# Nanobody design against a Clostridium PadR-like regulator

The target is a PadR-like family transcriptional regulator from Clostridium.

Target sequence: MSIKDFIPMSETAYYILLSLTEERHGYAVMQYVSKLTNERINLGPGTLYGTLSKLEKTDLVMITKQENKRKYYKITEQGEEVLEAEIQRIEELYTNGREVFSNGRK

Starting nanobody (the binder, numbered sequentially along its chain): QVQLVESGGGLVRTGGSLRLSCAASGSSIRFSEVKWYRQAPGLQREWIATIRRLGGKKYASSVEGRFTGSRENEETVYLYLNNLEPEDTAVYYCEVYNHYYEVSYWGQGTQVTVSS

The two are predicted to dock like this:
């Protein structure tokens, strides 16, 4: 089990994992991702639950409870480590990209 | 590159309290695991606490119940030292482990001295 085996993440998986740093059911995940991305990403149920199933199977999220026929999910410790590593990877990409295009901008 | 600075050490009498801080610069540590260690003269460095932003806190048995860690913001983690004893006298260090680069970063340490 290596953290590097889980990155790079798809954009969809990244935002779903990010939303689950707090406990949420699936509909709440869709709402959170839409709001966070200013409606650029609007998850459909198929994409959402397909991705949640993959994240659960790889132990990046867990089902924390089932209430009124809704499953609630939350990031696991392994998921936190993967998310941290992915954010660092993105920071490296951004920094290098900015540096290449720096040519007198401020 | 993360640069860490510990502070908050000092001289305190038995039974006293101190608040240590671990402050980062260069990169955010908001998702980083932060560990506290101490090293008394002539002894090996001893792990005493682990603090994660989203996860739990763990303490060595020698300090559990007396020391408490907390995360105040994206750059600073605290370790509250209560009911200090002379045996707690040591240099206290923080460590941040970066899971992407798989590298540990250390501060230079802060001295805690507990007089009887």
């Amino acid at each position: 089990m290596s953290i590097k085996d889980f990155i790079p993440m798809s954009e969809t998986a990244y935002y779903i994992l990010l939303s689950l740093t707090e406990e949420r059911h699936g509909y709440a995940v869709m709402q959170y991702v839409s709001k966070l991305t200013n409606e650029r990403i609007n998850l459909g149920p198929g994409t959402l639950y397909g991705t949640l199933s993959k994240l659960e199977k790889t132990d990046l999220v867990m089902i924390t409870k089932q209430e009124n026929k809704r499953k609630y999910y939350k990031i696991t410790e392994q998921g936190e480590e993967v998310l941290e590593a992915e954010i660092q990877r993105i920071e490296e990409l951004y920094t290098n990209g900015r540096e290449v295009f720096s040519n007198g901008r401020k | 590159q993360v640069q860490l600075v510990e502070s908050g050490g000092g001289l305190v009498r038995t039974g006293g309290s101190l608040r240590l801080s671990c402050a980062a610069s260069g990169s955010s540590i908001r998702f980083s695991e932060v560990k506290w260690y101490r090293q008394a003269p002539g002894l090996q460095r001893e792990w005493i606490a682990t603090i994660r932003r989203l996860g739990g806190k763990k303490y060595a048995s020698s300090v559990e119940g007396r020391f408490t860690g907390s995360r105040e913001n994206e750059e600073t983690v605290y370790l509250y030292l209560n009911n200090l004893e002379p045996e707690d006298t040591a240099v206290y260090y923080c460590e941040v482990y970066n899971h992407y680069y798989e590298v540990s970063y250390w501060g230079q340490g802060t001295q805690v001295t507990v007089s009887s």

All structures and binding outcomes here are predicted by computation, and none is measured.

Round 1. R52S, in CDR2, ranks lower than the starting design. Binder Arg52 lies against target Glu77 and forms salt bridges with Glu80 and Glu81, whereas serine keeps no stable contact. A short, neutral side chain probably cannot serve this acidic stretch of helix as arginine does. The start remains the working design.

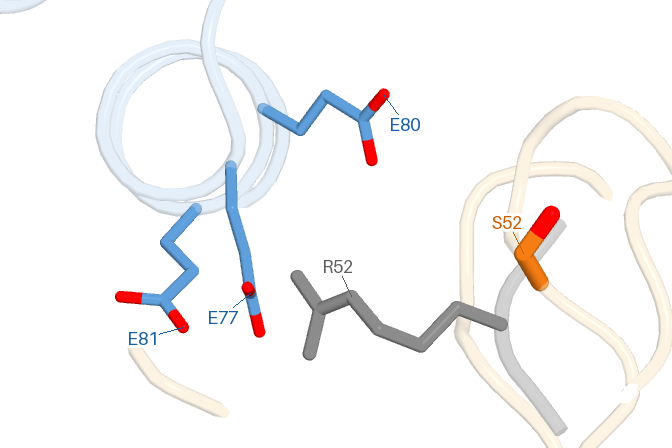
R52S beside target Glu77, Glu80 and Glu81, with the old side chain gray, the new one orange and target residues blue. Only one of the repeated predictions is pictured each time, with dashes for its possible hydrogen bonds; a bond that most other predictions lack is treated as absent in the text.

Round 2. R52T+H99W is predicted to weaken binding greatly and is dropped. In the working design, binder Arg52 holds the acidic stretch and His99, in CDR3, rests on target Glu81. The variant cannot be placed on the target with confidence, so there are no new contacts to interpret and neither swap can be singled out.

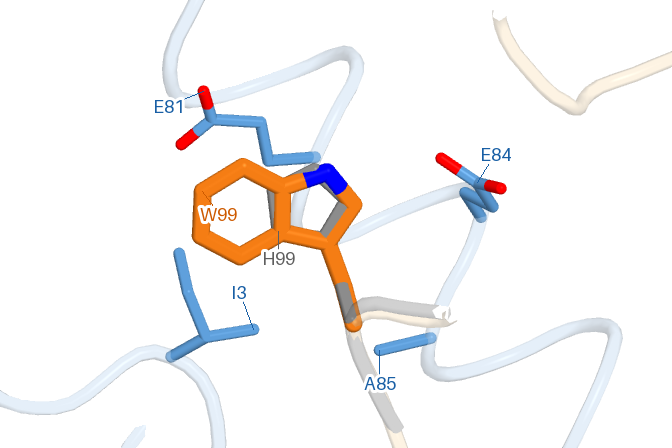
H99W with target Ile3, Glu81, Glu84 and Ala85.

Round 3. E33R, in CDR1, ranks higher and is carried forward. Binder Glu33 only grazes target Glu84, and the arginine has no lasting contact, so direct contacts do not explain the gain. Reversing a negative charge near a glutamate-rich surface plausibly turns repulsion into longer-range attraction.

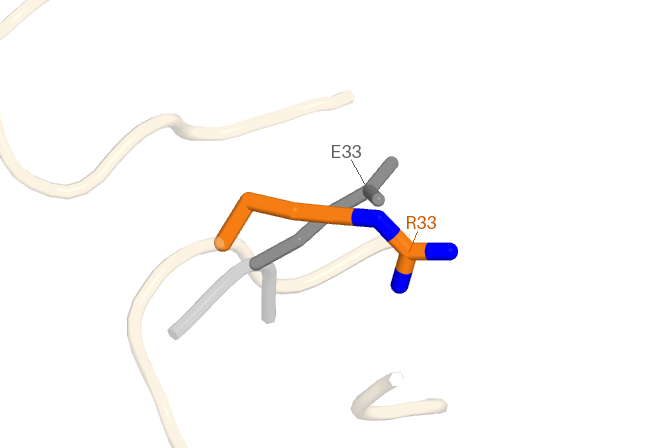
E33R, with no target residue near enough to draw.

Round 4. S27P leaves the ranking essentially unchanged. Neither serine nor proline at this CDR1 position stays in touch with the target, and the loop appears to tolerate the stiffer residue. The working design keeps Ser27.

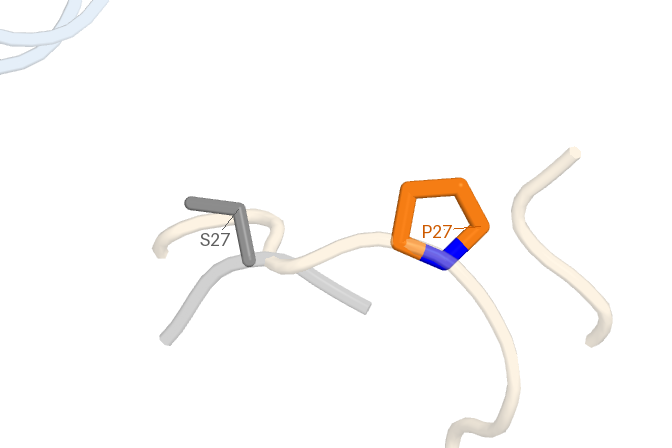
S27P, with the old binder overlaid on the new pose and no target residue in drawing range.

Round 5. H99N+Y100I ranks much lower and is set aside. Binder His99 contacts target Glu81, while Tyr100 lies against target Ile7, Ala85, Gln88 and Arg89 and hydrogen-bonds to Glu92. Removing both rings from CDR3 may leave too little surface to seat the loop, but the variant's placement is too uncertain to confirm that.

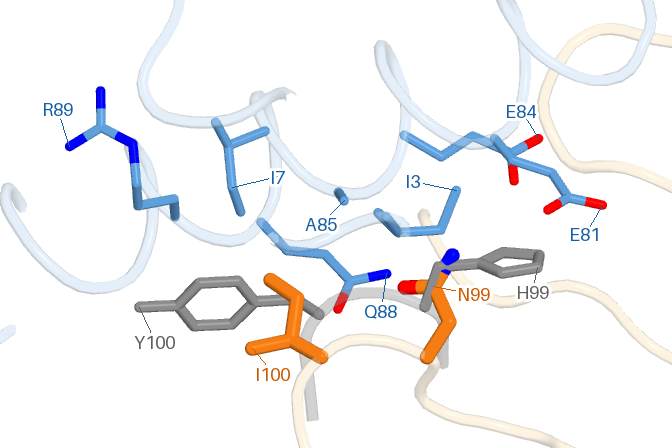
H99N+Y100I among target Ile3, Ile7, Glu81, Ala85, Gln88 and Arg89.

Round 6. With S32Y+H99W+Y100L, binding is predicted to strengthen, and this becomes the working design. Binder Trp99 covers target Ile3, Glu81, Glu84 and Ala85, where histidine reaches only Glu81. It also hydrogen-bonds to Glu84 and, through the backbone, to Gln88. Binder Leu100 gives up much of the tyrosine's packing and its bond to target Glu92, but touches Arg89 and has a backbone hydrogen bond to Lys4. In CDR1, Tyr32 settles on target Gln88, where serine merely brushes Glu84, and Arg33 gains a backbone bond to Glu84. A larger ring at 99 may pair well with a smaller neighbor, though the swaps share the credit.

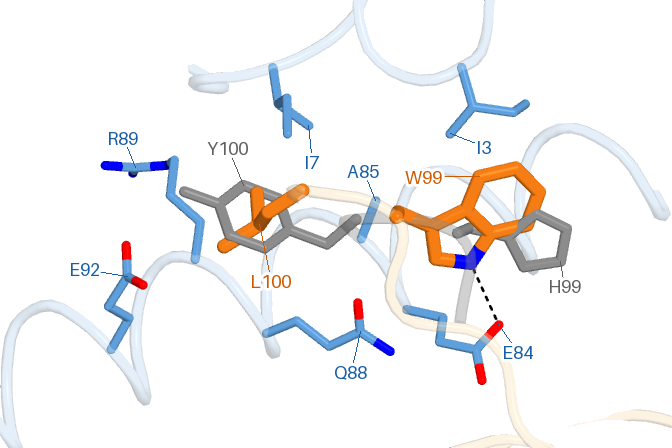
H99W+Y100L with target Ile3, Ile7, Glu84, Ala85, Gln88, Arg89 and Glu92.

Round 7. R53V+L54T+N98D+Y101R also ranks higher, and all four swaps are kept. In CDR2, Val53 meets target Glu84, where arginine has no persistent contact. Binder Thr54 preserves leucine's contact with target Thr21 and adds a hydrogen bond to Glu80. In CDR3, Arg101 turns tyrosine's hydrogen bond to target Glu92 into a salt bridge, while position 98 still just skims Gln88. The new polar pairings suit an acidic helix and may offset binder Arg52 losing its bridge to Glu81.

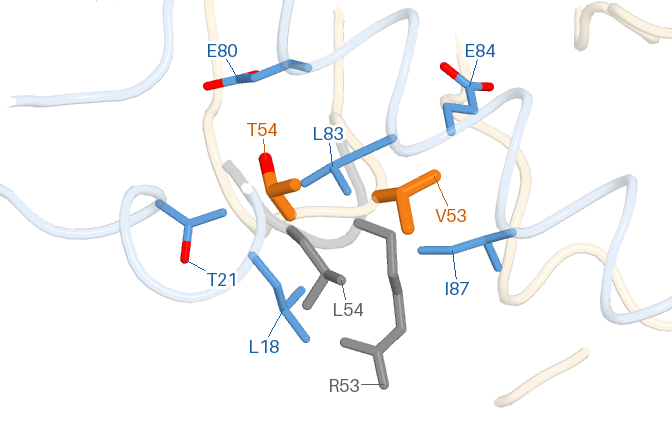
R53V+L54T near target Thr21, Glu80, Leu83, Glu84 and Ile87.

Round 8. Y32D+W99Y+L100Y is predicted to weaken binding sharply and is not kept. It replaces the binder residues that cover target Gln88, the patch from Ile3 to Ala85, and Arg89. No reliable bound arrangement emerges, so the cause is open. One possibility is that aspartate at 32 is repelled by the nearby target glutamates.

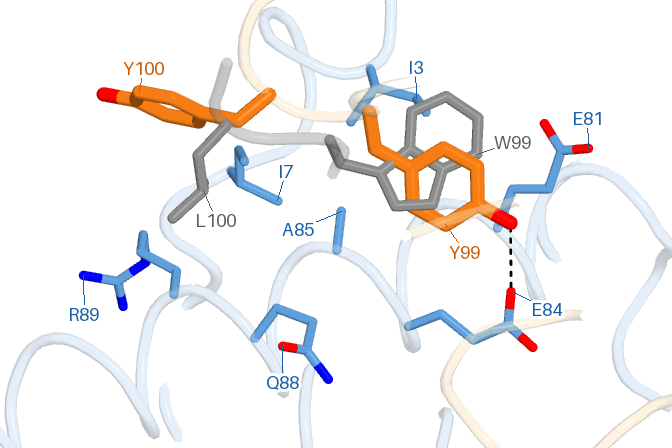
W99Y+L100Y with target Ile3, Ile7, Glu81, Glu84, Ala85, Gln88 and Arg89.

Round 9. G55R+W99Y+L100Y ranks far below the working design, which stands. Binder position 55, in CDR2, stays clear of the target as either residue. Tyr99 retains target Ala85 and the backbone bond to Gln88 but loses Ile3, Glu81 and Glu84, while Tyr100 picks up Ile7 and lets go of Glu92. Binder Thr54 also loses its bond to target Glu80. The adjacent tyrosines, shared with round 8, may seat the loop poorly.

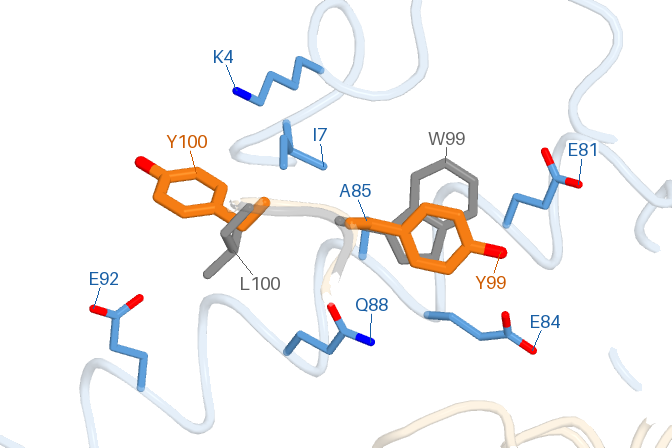
W99Y+L100Y beside target Lys4, Ile7, Glu81, Glu84, Ala85, Gln88 and Glu92.

Round 10. For R33L+R52K+D98E the prediction is much weaker binding, and the swaps are discarded. Binder Leu33 keeps the backbone bond to target Glu84 but loses the side-chain contact and the positive charge. Lys52 bridges to target Glu80, whereas arginine also reaches Glu77. The longer Glu98 brings its negative charge close to target Glu92. Each change plausibly worsens the charge match.

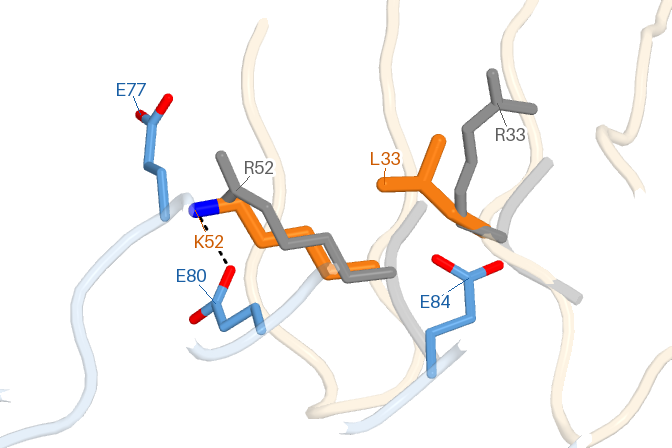
R33L+R52K with target Glu77, Glu80 and Glu84.

Round 11. D98N+W99Y ranks about level with the working design and is not adopted. Binder position 98 remains at the fringe of target Gln88. Tyr99 reproduces tryptophan's packing on target Ile3, Glu81, Glu84 and Ala85, along with its hydrogen bonds. Tyrosine can evidently serve here beside Leu100, which suggests that the losses in rounds 8 and 9 involve the accompanying swaps.

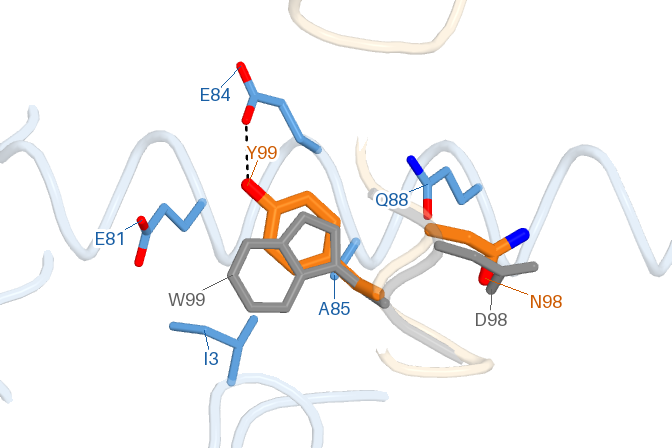
D98N+W99Y with target Ile3, Glu81, Glu84, Ala85 and Gln88.

Round 12. R30L+Y97R is predicted to strengthen binding and joins the working design. Binder position 30, in CDR1, has no regular contact before or after, and position 97, in CDR3, keeps its backbone bond to target Gln88. These contacts do not account for the gain. It may be indirect, since binder Val53 and Thr54 now press on target Glu80, and Leu100 on Gln88.

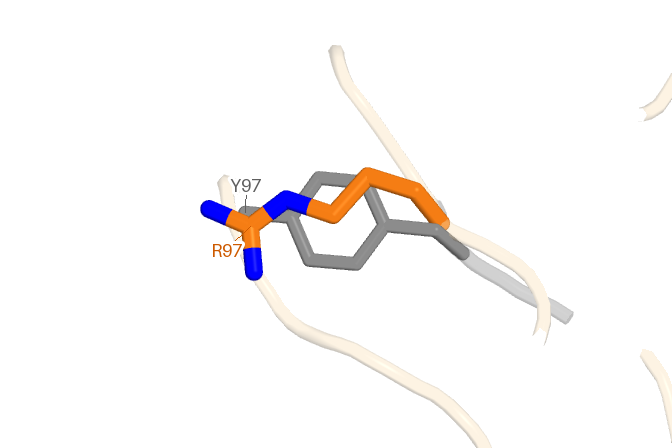
Y97R, with no target residue close enough to show.

Round 13. R52T+G55R+G56R, all in CDR2, makes no real difference to the ranking, so the working design is unchanged. Binder Arg52 rests on target Glu77 and Glu80, while threonine touches and hydrogen-bonds to Glu80 alone. Position 55 still makes no contact. Binder Arg56 reaches where glycine cannot, bridging to target Glu80 and bonding to the Ile75 backbone. It may make up for the arginine removed at 52.

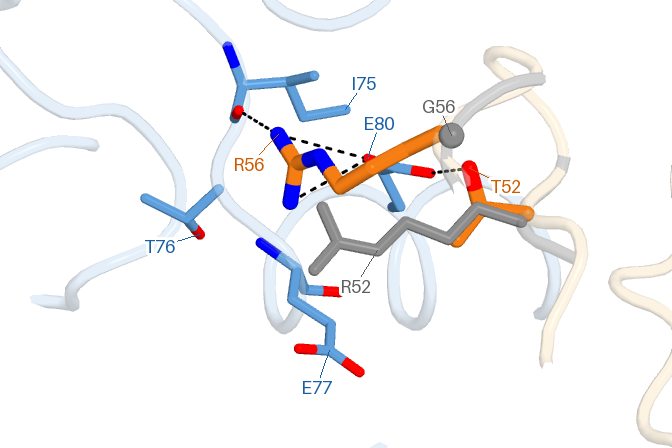
R52T+G56R near target Ile75, Thr76, Glu77 and Glu80.

Round 14. L100Y+E102Q, in CDR3, ranks far lower and is left behind. Binder Tyr100 adds packing on target Ile7 and Ala85 and hydrogen bonds to Gln88 and Glu92, but loses leucine's backbone bond to Lys4. Gln102 gives up glutamate's hydrogen bond to target Ser2 and its contact with Lys4. Binder Arg33 and Arg97 lose their backbone bonds too. The extra ring contacts seem a poor trade for the hold on the target's N-terminus and helix.

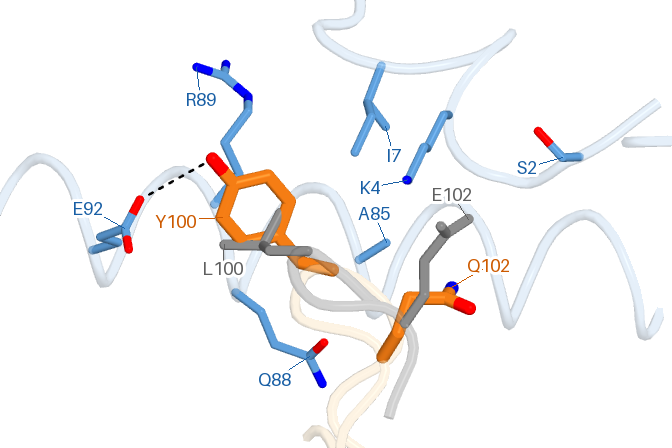
L100Y+E102Q with target Ser2, Lys4, Ile7, Ala85, Gln88, Arg89 and Glu92.

Round 15. R52T+G56R+K57T ranks roughly even with the working design and is not taken up. Binder Thr52 again trades the Glu77 contact for a hydrogen bond to target Glu80, and position 57 stays out of contact. Binder Arg56 bridges to target Glu80 and bonds to the backbone of Ile75 and Thr76, but approaches the like-charged Lys74. As in round 13, moving the arginine along CDR2 appears to break even.

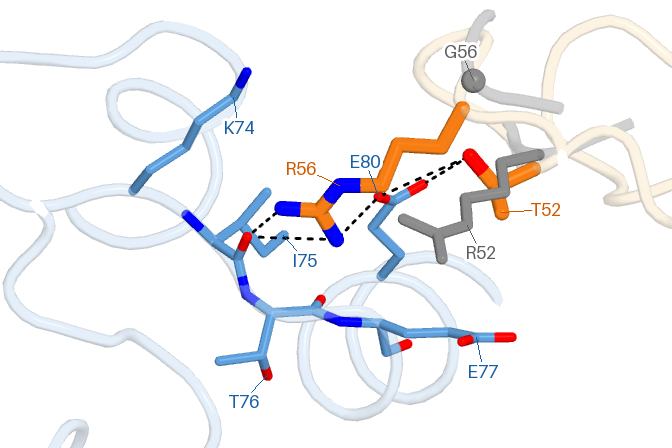
R52T+G56R beside target Lys74, Ile75, Thr76, Glu77 and Glu80.

Round 16. F31R+Y32K+R52N+W99Q is predicted to weaken binding substantially, and none of it is kept. Binder Arg31 exchanges phenylalanine's packing on target Ile87 for a salt bridge to Glu91. Lys32 and Asn52 scarcely reach the helix that their predecessors lie against. Gln99 still touches target Glu81, Glu84 and Ala85 but loses Ile3, Gln88 and the hydrogen bonds. Even with binder Arg33 gaining salt bridges, charge pairing apparently cannot replace so much aromatic packing.

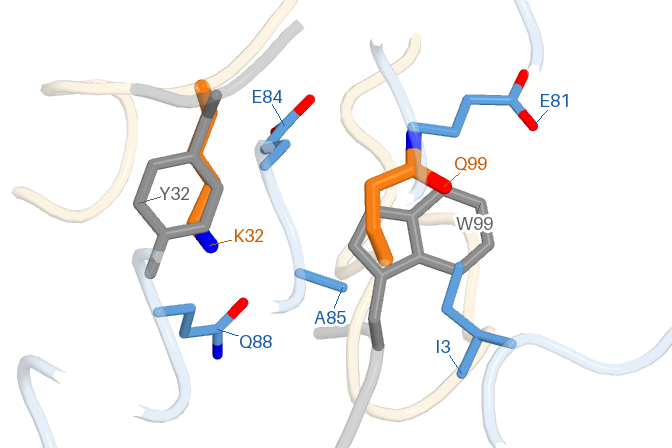
Y32K+W99Q with target Ile3, Glu81, Glu84, Ala85 and Gln88.

Round 17. F31Y+T54V ranks lower, leaving the working design in place. Binder Tyr31 keeps target Ile87 and adds Glu91 and a backbone bond to Gln88. Val54 keeps target Thr21 and gains Leu83, but lacks threonine's hydroxyl and loses Glu80. That missing hydrogen bond is a plausible cost, as is binder Trp99 and Leu100 no longer packing against target Gln88.

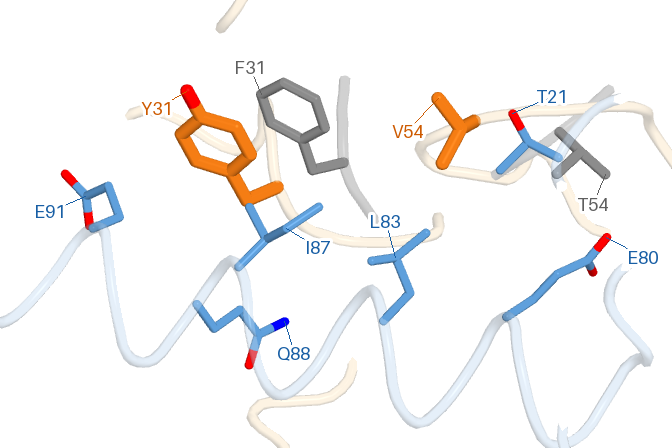
F31Y+T54V with target Thr21, Glu80, Leu83, Ile87, Gln88 and Glu91.

Round 18. F31M+V53W+D98N+L100F ranks much lower and is not carried forward. Binder Met31 stays on target Ile87, and Asn98 comes into closer contact with Gln88. Trp53 trades valine's contact with target Glu80 for Leu83 and Glu84, hydrogen-bonding to the latter. Phe100 gains target Ile7 and Ala85 but loses Gln88 and Glu92. The bulkier rings may shift the binder, since Arg52 also leaves target Glu80 and Trp99 no longer packs on Gln88.

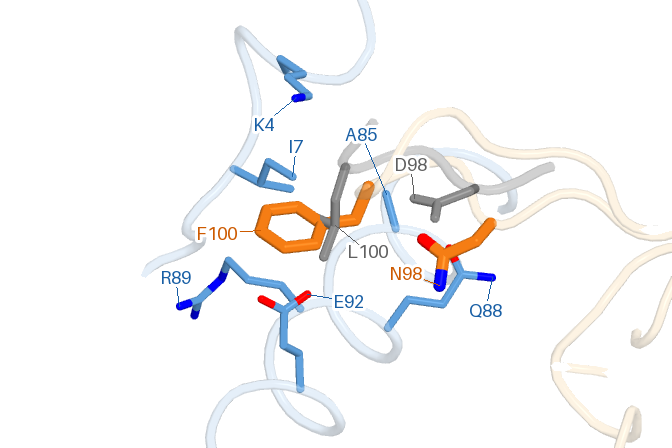
D98N+L100F among target Lys4, Ile7, Ala85, Gln88, Arg89 and Glu92.

The best design overall comes from round 12 and carries R30L+S32Y+E33R+R53V+L54T+Y97R+N98D+H99W+Y100L+Y101R. It ranks far higher than the start, and its interface is predicted with confidence.

Final sequence: QVQLVESGGGLVRTGGSLRLSCAASGSSILFYRVKWYRQAPGLQREWIATIRVTGGKKYASSVEGRFTGSRENEETVYLYLNNLEPEDTAVYYCEVRDWLREVSYWGQGTQVTVSS

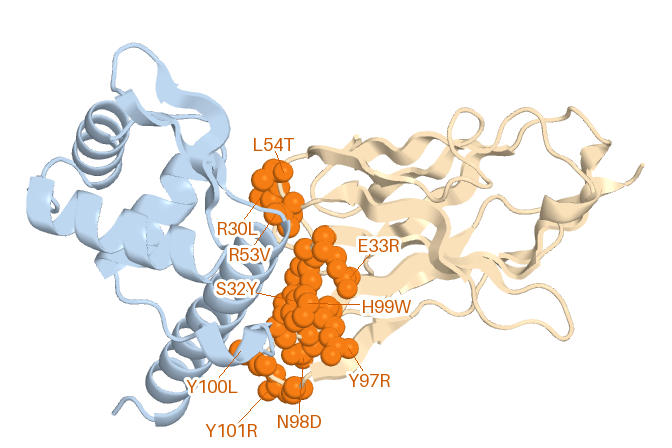
The whole final complex, with the target pale blue, the binder pale orange and side chains that differ from the start as orange spheres.

Against this target, the predictions favor a binder that combines aromatic packing with positive and hydrogen-bonding groups along the acidic helix from Glu77 to Glu92. CDR3 carries the center of the interface. Binder position 99 suits a large ring that can hydrogen-bond, tryptophan or tyrosine, lying over target Ile3, Glu81, Glu84 and Ala85. Beside it, the favored arrangement has Leu100 against target Gln88, Arg89 and Glu92, Arg101 paired with Glu92, and Glu102 at Ser2 and Lys4.

In CDR1, the predictions favor the rings of Phe31 and Tyr32 on target Ile87 and Gln88, with arginine in place of glutamate at 33. In CDR2, they favor an arginine within reach of target Glu80, at 52 or at 56 alongside Thr52, together with a compact Val53 and the hydroxyl of Thr54. Binder Lys58 adds a salt bridge to target Glu77.

The predictions argue against shortening Arg52 without a replacement, putting an aromatic ring at 100 beside one at 99, stripping the aromatic residues from the interface, and bringing acidic side chains up against the target's glutamates. Most of these preferences rest on combined swaps, so they are firmer for the combinations than for any single residue.